# An antibody Fv against the OmpR/PhoB-type domain of a Vibrio protein

## The target surface

The binder covers a patch built mainly from helices of the target, an OmpR/PhoB-type domain-containing protein from Vibrio. Domains of this family typically bind DNA in bacterial response regulators. The middle of the patch is greasy: P31, F34, A35, C38 and L39 lie in helical segments, and V56 and C57 add to them from another. Acidic residues are set around this center, with E42, D52 and D59 the most prominent, and K51 and R94 supply positive charge. To one side, N2, N3, E4, I5, T14 and E15 form a more polar edge, with I5 as its greasy member. P47, V48, P49 and N60 lie in loops.

The target sequence is: MNNEIYLGDLTLDTETRNITNKQGNKIHLRPHLFAVLCLLLENPGQPVPRKDIVSVCWDNQPMPTQALTNVVYYLRNVFIRLRVSNIKIVTIPRYGYTLFIIPNTDERDRLASEKHPKASTQQLSSAHSGE

The binder is an antibody Fv with a heavy chain (HC) and a light chain (LC), each numbered sequentially from its own first residue.

The starting binder sequence is: VH: EVQLQQSGPELVKPGASVKMSCKASGYILESSIQHWVKQKPGQGLEWIGYIFALLGVIKYNEKFKGKATLTSDKSSSTAYMELSSLTSEDSAVYYCARGSTMDYWGQGTLVTVSA VL: DIVMTQSPATLSVTPGDRVSLSCRASQSVSKYLHWYRQKSHESPRLLIKYISLRESGIPSRFSGSGSGSDFTLSINSVEPEDVGVYYCQNTYSDSLTFGSGTKLEIK

Backbone model:
Amino acid sequence: MNNEIYLGDLTLDTETRNITNKQGNKIHLRPHLFAVLCLLLENPGQPVPRKDIVSVCWDNQPMPTQALTNVVYYLRNVFIRLRVSNIKIVTIPRYGYTLFIIPNTDERDRLASEKHPKASTQQLSSAHSGE
Amino acid sequence: EVQLQQSGPELVKPGASVKMSCKASGYILESSIQHWVKQKPGQGLEWIGYIFALLGVIKYNEKFKGKATLTSDKSSSTAYMELSSLTSEDSAVYYCARGSTMDYWGQGTLVTVSA
Amino acid sequence: DIVMTQSPATLSVTPGDRVSLSCRASQSVSKYLHWYRQKSHESPRLLIKYISLRESGIPSRFSGSGSGSDFTLSINSVEPEDVGVYYCQNTYSDSLTFGSGTKLEIK
């Protein structure tokens, strides 16, 4: 879709900045929260330095040391409220953050039942449900 | 797959303007940083600026303020750069590139400014 | 602006050689240093980001090292396909700058 990003069991709408789970539960994100999430999605599984996020999202403005930390805290709580376990933001101490995407619940359960590795993917991108 | 397809070569006269395009596929244009980079024939790379449309942020290298104008169109998934008041110093290949670390590049647009 | 100085300007090597390309910044750029390769008539390609993090699909013979203002791209065993111009880039400053490039060629 022109304005939708698929992120595990979540759908992100870049037009409305809504995040929707499989059950249709929807949470609206303010611009900075949505923007930070989008920047972390560029390279899933790879660390993104704090400075790169701040320089883009806060545009050289003096900012509280806590601003990015608070955004990450709120994003983690959004995933909890939407009952999503396949997306995690991990703090990389003294560096920044990494977003991990785990195979969805149905695929994880199927793979565990079959005891076969899934096809490898070099990049955990938000490339569409056709993984 | 992520791809950036740039518009074709331009032959333009001094003093004119040119607008080139960079069509994105495989990702959502406005949710990523879009850079533009200049390369004169046989020379190195020079950063022009970027646009991050999700936040309405546009940043320019000071050298290109007033020369380059960056825009994007969400409905067509296309980023644009317009160069104004062209001189022979503007003859170059211009690249678009995606992401904080420019992990995907377009094929380049050759601009030739000729009297 | 932070000036990125690369040396040597041209490096002529034999396949199998271990090579090192130098990049020096006019002031500290912390970890915000990236390396690109541009083959003849092609767009640049990201090789290494944040000093030492190899981009997906880049062979393990490429590695990056350094800190602050002095950086090195190493190629453990050069292959003919590695011919091209290598650029370092700073993203520490508000105005991103590239180095002047090192041309790698086969003898």

All structures and binding effects described here are calculated, not measured. Each mutant is compared with the baseline, the best design so far. The starting design is modelled without a dependable placement on the target, so the contacts of its residues cannot be assigned.

## CDR-H1 and CDR-H2, with one CDR-L2 position

The first mutant pairs HC L55F in CDR-H2 with LC E55A in CDR-L2. One mutation exchanges a branched aliphatic side chain for a larger aromatic ring; the other removes a negative charge. Neither original residue has a contact that can be read from the baseline model. HC L55F/LC E55A — predicted effect: unfavorable for binding. The baseline is kept. The mutant has no reliable placement either, so the contacts do not explain the result, and the two mutations cannot be separated.

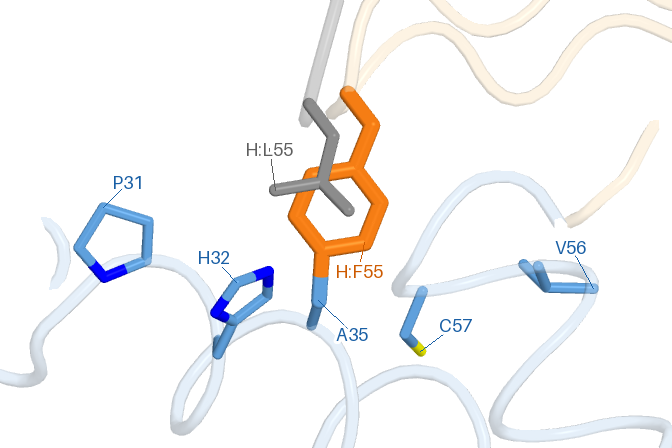
Close-up of HC L55F with target residues P31, H32, A35, V56 and C57 drawn; the old side chain is gray, the new one orange and the target's residues blue. Throughout, dashed lines are the polar contacts of just the one model drawn; the text counts only contacts that most of the models share.

The next mutant combines HC I28L in CDR-H1 with HC L54Y in CDR-H2. I28L only moves the branch point of an aliphatic side chain, whereas L54Y brings in a bulky aromatic ring with a hydroxyl. The baseline contacts of both residues remain undefined. The model suggests that I28L/L54Y leaves affinity for the target lower than before, and the baseline stands. No trustworthy new contacts appear, so the cause stays open, as does the share of each mutation.

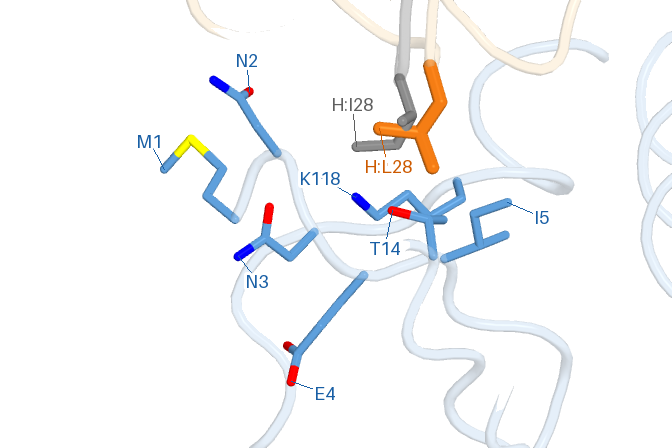
Close-up of HC I28L with target residues M1, N2, N3, E4, I5, T14 and K118 drawn.

HC G26R and HC Y50D are then tried together. G26, in CDR-H1, has no side chain, and arginine gives it a long, charged one. Y50, in CDR-H2, is aromatic, and aspartate replaces it with a short acidic group. Carrying G26R/Y50D, the binder forms a predicted interaction with the target that is weaker than the baseline's, so neither mutation is carried forward. The model again offers no dependable contacts. Putting a negative charge near a surface that already holds several acidic residues may contribute, but this mutant does not isolate it.

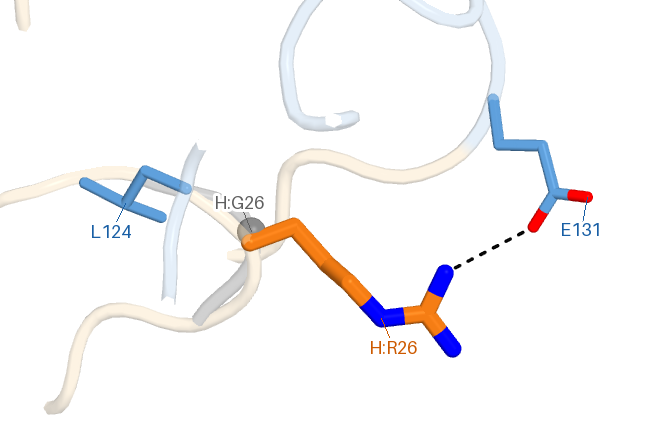
Close-up of HC G26R, with the old binder laid onto the new pose and target residues L124 and E131 drawn.

HC L54N tests position 54 alone, trading an aliphatic side chain for a polar amide of similar size. The contacts of L54 are still unassigned in the baseline. The binder bearing L54N is predicted to underperform the baseline, which remains unchanged. N54 has no reliably placed contacts. The likely reason is polarity: an amide is poorly suited to a greasy surface such as the one around F34 and A35.

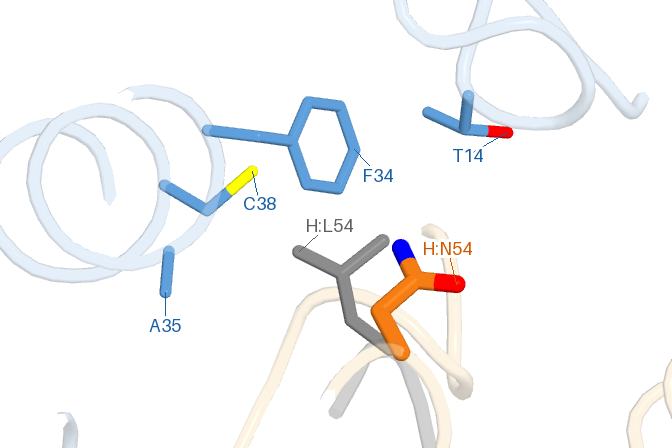
Close-up of HC L54N with target residues T14, F34, A35 and C38 drawn.

## CDR-L3

LC D94N replaces an acid in CDR-L3 with its neutral amide, keeping the size almost the same. No contact of D94 can be assigned beforehand. The D94N variant of this binder is, by prediction, a stronger binder than the baseline, and it becomes the new baseline. N94 itself shows no lasting contact with the target in this model, so the contacts do not account for the gain. Removing a negative charge from a binder that faces D52 and D59 is one plausible contribution.

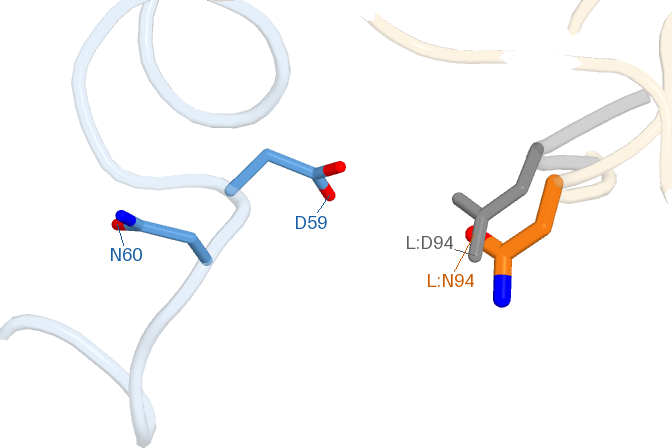
Close-up of LC D94N with target residues D59 and N60 drawn.

## The greasy center and its polar edge: CDR-H1 and CDR-H2

With D94N in place, the modelled contacts can be read. HC I28V and HC V57K come together. I28 in CDR-H1 lies against N2, N3, I5 and T14 of the target, while V57 in CDR-H2 makes only slight contact with V56. Were the binder to take on I28V/V57K, the expected result would be a large improvement in binding, and both mutations enter the baseline. V28 keeps the same four neighbors as I28. The K57 side chain hydrogen-bonds to the backbone of S55 and V56 and forms a salt bridge with D59, although HC K59 loses its own salt bridge to that residue. Elsewhere, HC L54 gains contact with C38. The new contacts at 57 suggest that opposite charge helps, but the pair was tested only as a unit.

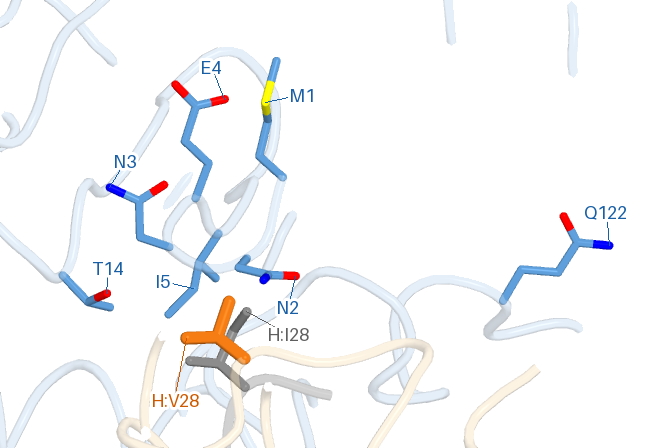
Close-up of HC I28V with target residues M1, N2, N3, E4, I5, T14 and Q122 drawn.

HC V28T keeps nearly the same shape but swaps a methyl group for a hydroxyl. V28 rests on N2, N3, I5 and T14. V28T — computed effect: strongly unfavorable for binding. The baseline keeps V28. T28 retains I5 and T14 but loses N2 and N3. The binder also shifts, and the heavy chain gives up I33 and F52 contacts with L39 and the L54 contact with C38. The extra polarity may weaken the hold on this edge, though the wider shift makes the loss hard to trace to one contact.

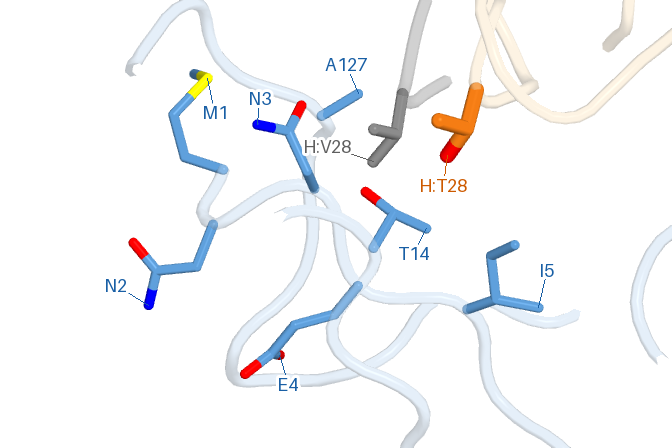
Close-up of HC V28T with target residues M1, N2, N3, E4, I5, T14 and A127 drawn.

HC F52H changes an aromatic residue of CDR-H2 that sits against A35, L39 and V56. Histidine is also a ring, but smaller and more polar. The model suggests that F52H leaves affinity for the target far lower than before, and F52 stays. The mutant no longer settles into a dependable placement. A likely reason is that the polar ring is a poor substitute for phenylalanine against three greasy neighbors.

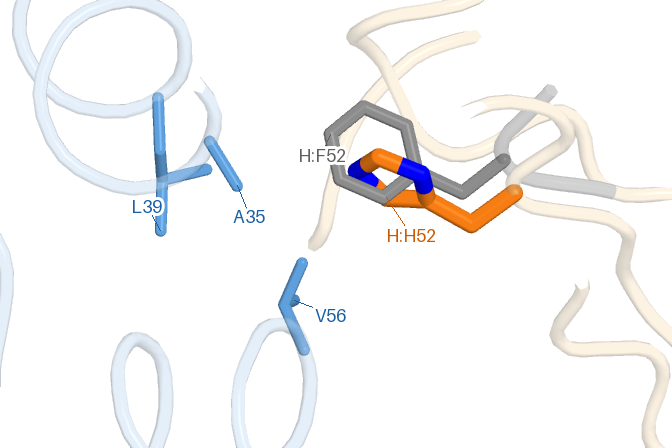
Close-up of HC F52H with target residues A35, L39 and V56 drawn.

HC L54E puts an acid where L54 lies against F34, A35 and C38. Carrying L54E, the binder forms an interaction that is predicted to be weaker than the baseline's, and the mutation is dropped. E54 finds a salt bridge with R17 on the target, its backbone hydrogen-bonds to the same residue, and it still touches F34 and A35. It loses C38, however, while V28 loses N3 and HC E30 loses T14; HC K74 gains E15. The new salt bridge apparently does not repay the cost of placing a charge on a greasy surface.

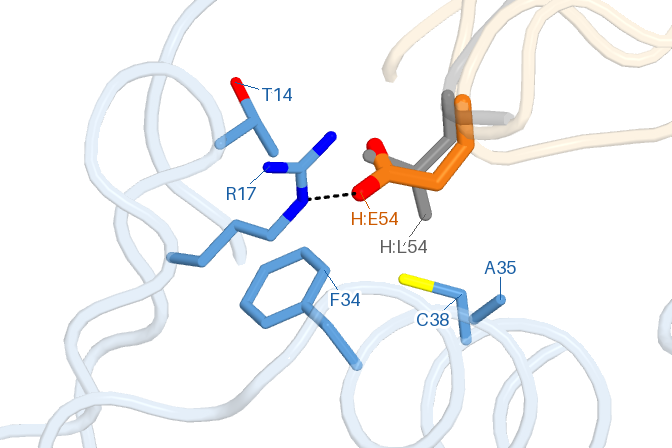
Close-up of HC L54E with target residues T14, R17, F34, A35 and C38 drawn.

## CDR-H3 and the acidic residue E42

HC S100L replaces a small polar residue in CDR-H3 with a larger aliphatic one. S100 hydrogen-bonds to E42 through both its side chain and its backbone. The binder bearing S100L is predicted to outperform the baseline by a wide margin, and L100 joins the baseline. The new side chain sits against L39 and D52. E42 is not abandoned: HC S32 now hydrogen-bonds to it and HC R98 forms a salt bridge with it, while I33 loses contact with L39. The probable advantage is added greasy contact at L39, with E42 served by other residues.

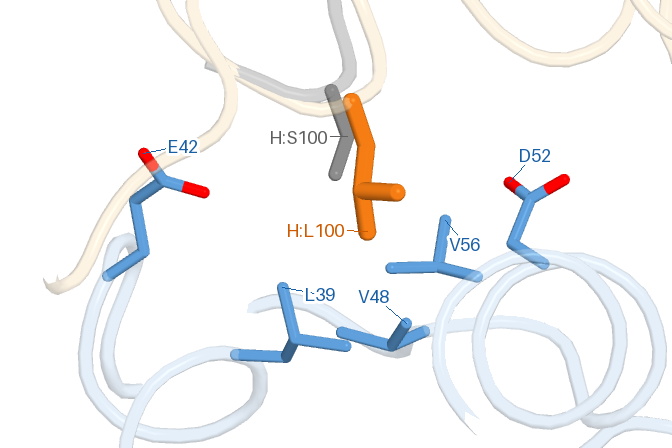
Close-up of HC S100L with target residues L39, E42, V48, D52 and V56 drawn.

HC S32A and LC Y50F each remove a hydroxyl. S32, in CDR-H1, hydrogen-bonds to E42; LC Y50, in CDR-L2, hydrogen-bonds to D52 and also rests on P49 and D52. The S32A/Y50F variant of this binder is predicted to be a much weaker binder than the baseline, which keeps both original residues. A32 has only marginal contact with E42, and F50 keeps P49 but loses D52. HC R98 also loses its salt bridge with E42, though the L100 backbone gains a hydrogen bond there. The loss fits the removal of polar partners for two acids, but the mutations are not separated.

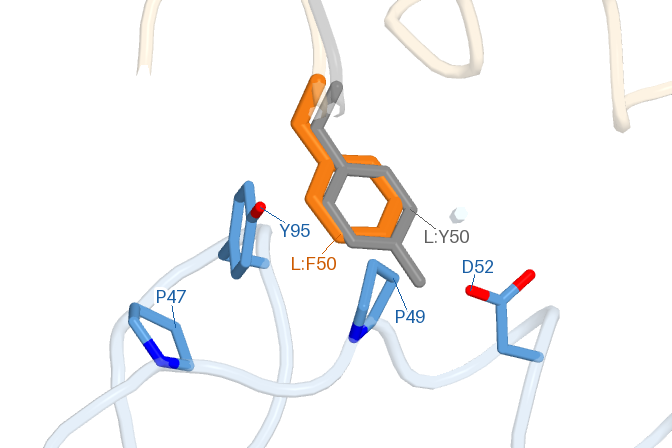
Close-up of LC Y50F with target residues P47, P49, D52 and Y95 drawn.

## Both heavy-chain loops and the periphery

HC V28T now appears with HC K57N. V28 touches N2, N3, I5 and T14; K57 hydrogen-bonds to the backbone of S55 and V56, lies against V56 and D59, and forms a salt bridge with D59. Were the binder to take on V28T/K57N, the predicted result would be essentially no change in binding, and the baseline is left as it is. T28 keeps only I5 and T14. The N57 side chain hydrogen-bonds to the backbone of V56 and C57, without the salt bridge. HC Y50 and L100 gain V56, while L54 loses C38. These gains may offset the losses, but the pair does not show what either mutation does alone.

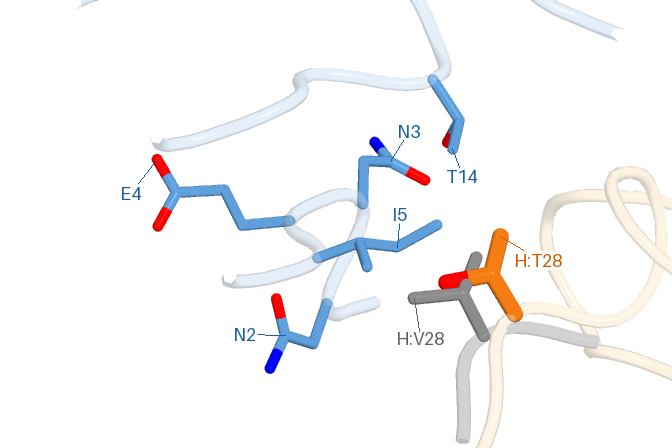
Close-up of HC V28T with target residues N2, N3, E4, I5 and T14 drawn.

HC G26W places a large aromatic side chain at a CDR-H1 position that has no lasting contact with the target. G26W — modelled effect: neutral for binding. The baseline keeps G26. W26 gains no steady contact either, which fits a position outside the working interface.

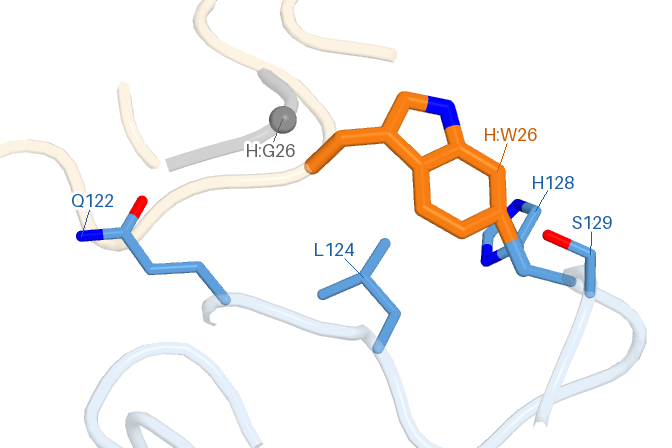
Close-up of HC G26W with target residues Q122, L124, H128 and S129 drawn.

HC L54K brings a positive charge to the position where L54 covers F34, A35 and C38. The model suggests that L54K leaves affinity for the target far lower than before, and L54 is retained. The K54 side chain hydrogen-bonds to the backbone of T14 and E15 and keeps F34, but it loses A35 and C38 and comes close to R17, which has the same charge. Contacts of E30 with T14, S31 with C38 and S32 with E42 also disappear, despite gains by S31 at F34, I33 at L39 and the L100 backbone at E42. Lost greasy contact and like-charge repulsion are the likely causes.

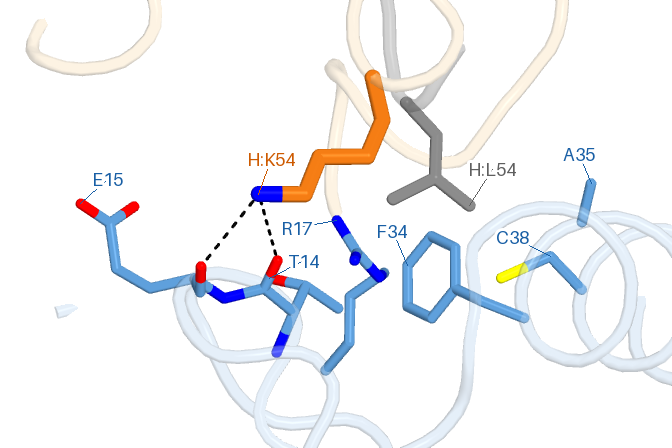
Close-up of HC L54K with target residues T14, E15, R17, F34, A35 and C38 drawn.

LC S56T adds one methyl group in CDR-L2, where S56 only grazes K118. Carrying S56T, the binder forms an interaction that is predicted to match the baseline's, and S56 remains. T56 grazes Q46 instead. One faint contact replaces another, consistent with a position that matters little.

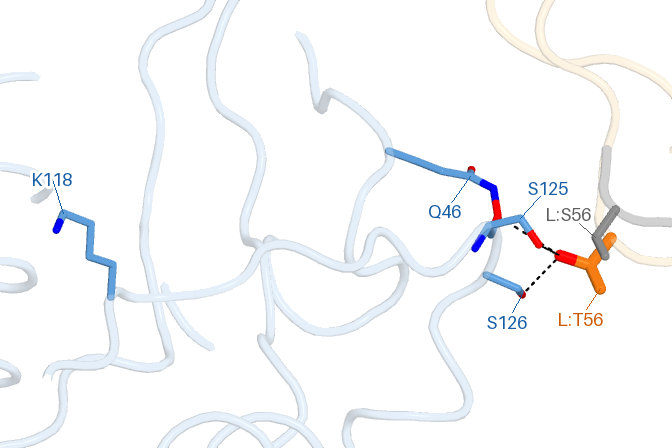
Close-up of LC S56T with target residues Q46, K118, S125 and S126 drawn.

HC K57D reverses the charge at the residue that binds D59 and the backbone of S55 and V56. The binder bearing K57D is predicted to underperform the baseline by a wide margin, so K57 stays. D57 sits near D59 with the same charge, and the earlier K57 contacts are gone. S32 and R98 also lose E42, while I33 gains L39 and the L100 backbone gains E42. Repulsion between the two acids is the likely reason.

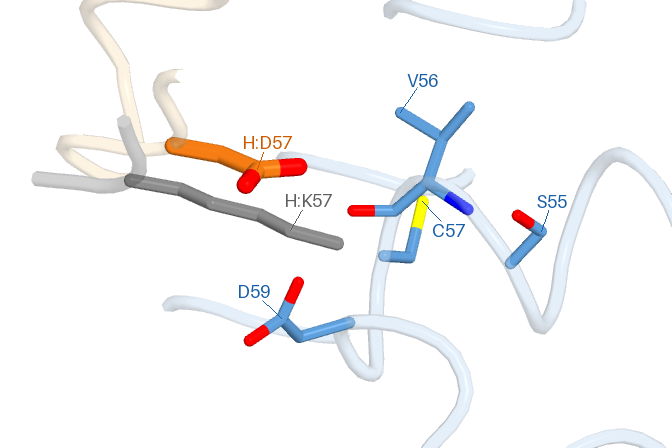
Close-up of HC K57D with target residues S55, V56, C57 and D59 drawn.

## The resulting interface

The best design overall carries HC I28V, V57K and S100L with LC D94N. It is predicted to bind far better than the starting design, and its modelled interface is confident.

The final binder sequence is: VH: EVQLQQSGPELVKPGASVKMSCKASGYVLESSIQHWVKQKPGQGLEWIGYIFALLGKIKYNEKFKGKATLTSDKSSSTAYMELSSLTSEDSAVYYCARGLTMDYWGQGTLVTVSA VL: DIVMTQSPATLSVTPGDRVSLSCRASQSVSKYLHWYRQKSHESPRLLIKYISLRESGIPSRFSGSGSGSDFTLSINSVEPEDVGVYYCQNTYSNSLTFGSGTKLEIK

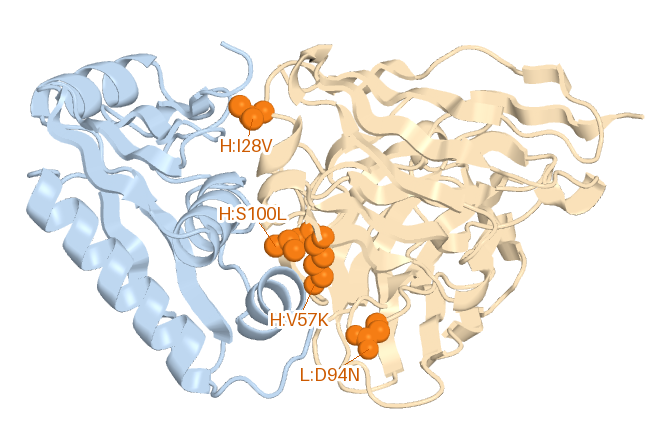
The whole final complex, with the target pale blue, the binder pale orange and the side chains that differ from the start shown as orange spheres.

## What this target wants from a binder

The predictions favor a greasy heavy-chain center. HC L54 should stay aliphatic: asparagine, glutamate and lysine each lower predicted binding on their own, and tyrosine does so alongside I28L. F52 is best kept aromatic and nonpolar, since histidine is costly. L55 lies against P31, A35 and C57, but its replacement by phenylalanine was tested only with a light-chain mutation. At position 100, leucine is strongly favored over serine.

Around that center, the predictions favor partners for the target's acids. HC K57 and K59 answer D59, and R98 and S32 answer E42. At 57 an acid is to be avoided, while asparagine is tolerated when paired with V28T. Valine at 28 is the safer choice, because threonine alone was harmful in an earlier baseline but the later pair was neutral. On the light chain, Y32 and Y50 cover P49 and D52, and N94, favored over aspartate, hydrogen-bonds to N60 in the final model. The hydroxyls of HC S32 and LC Y50 look worth keeping, though they were removed only together. HC G26 and LC S56 offer little to gain from the changes tried alone there.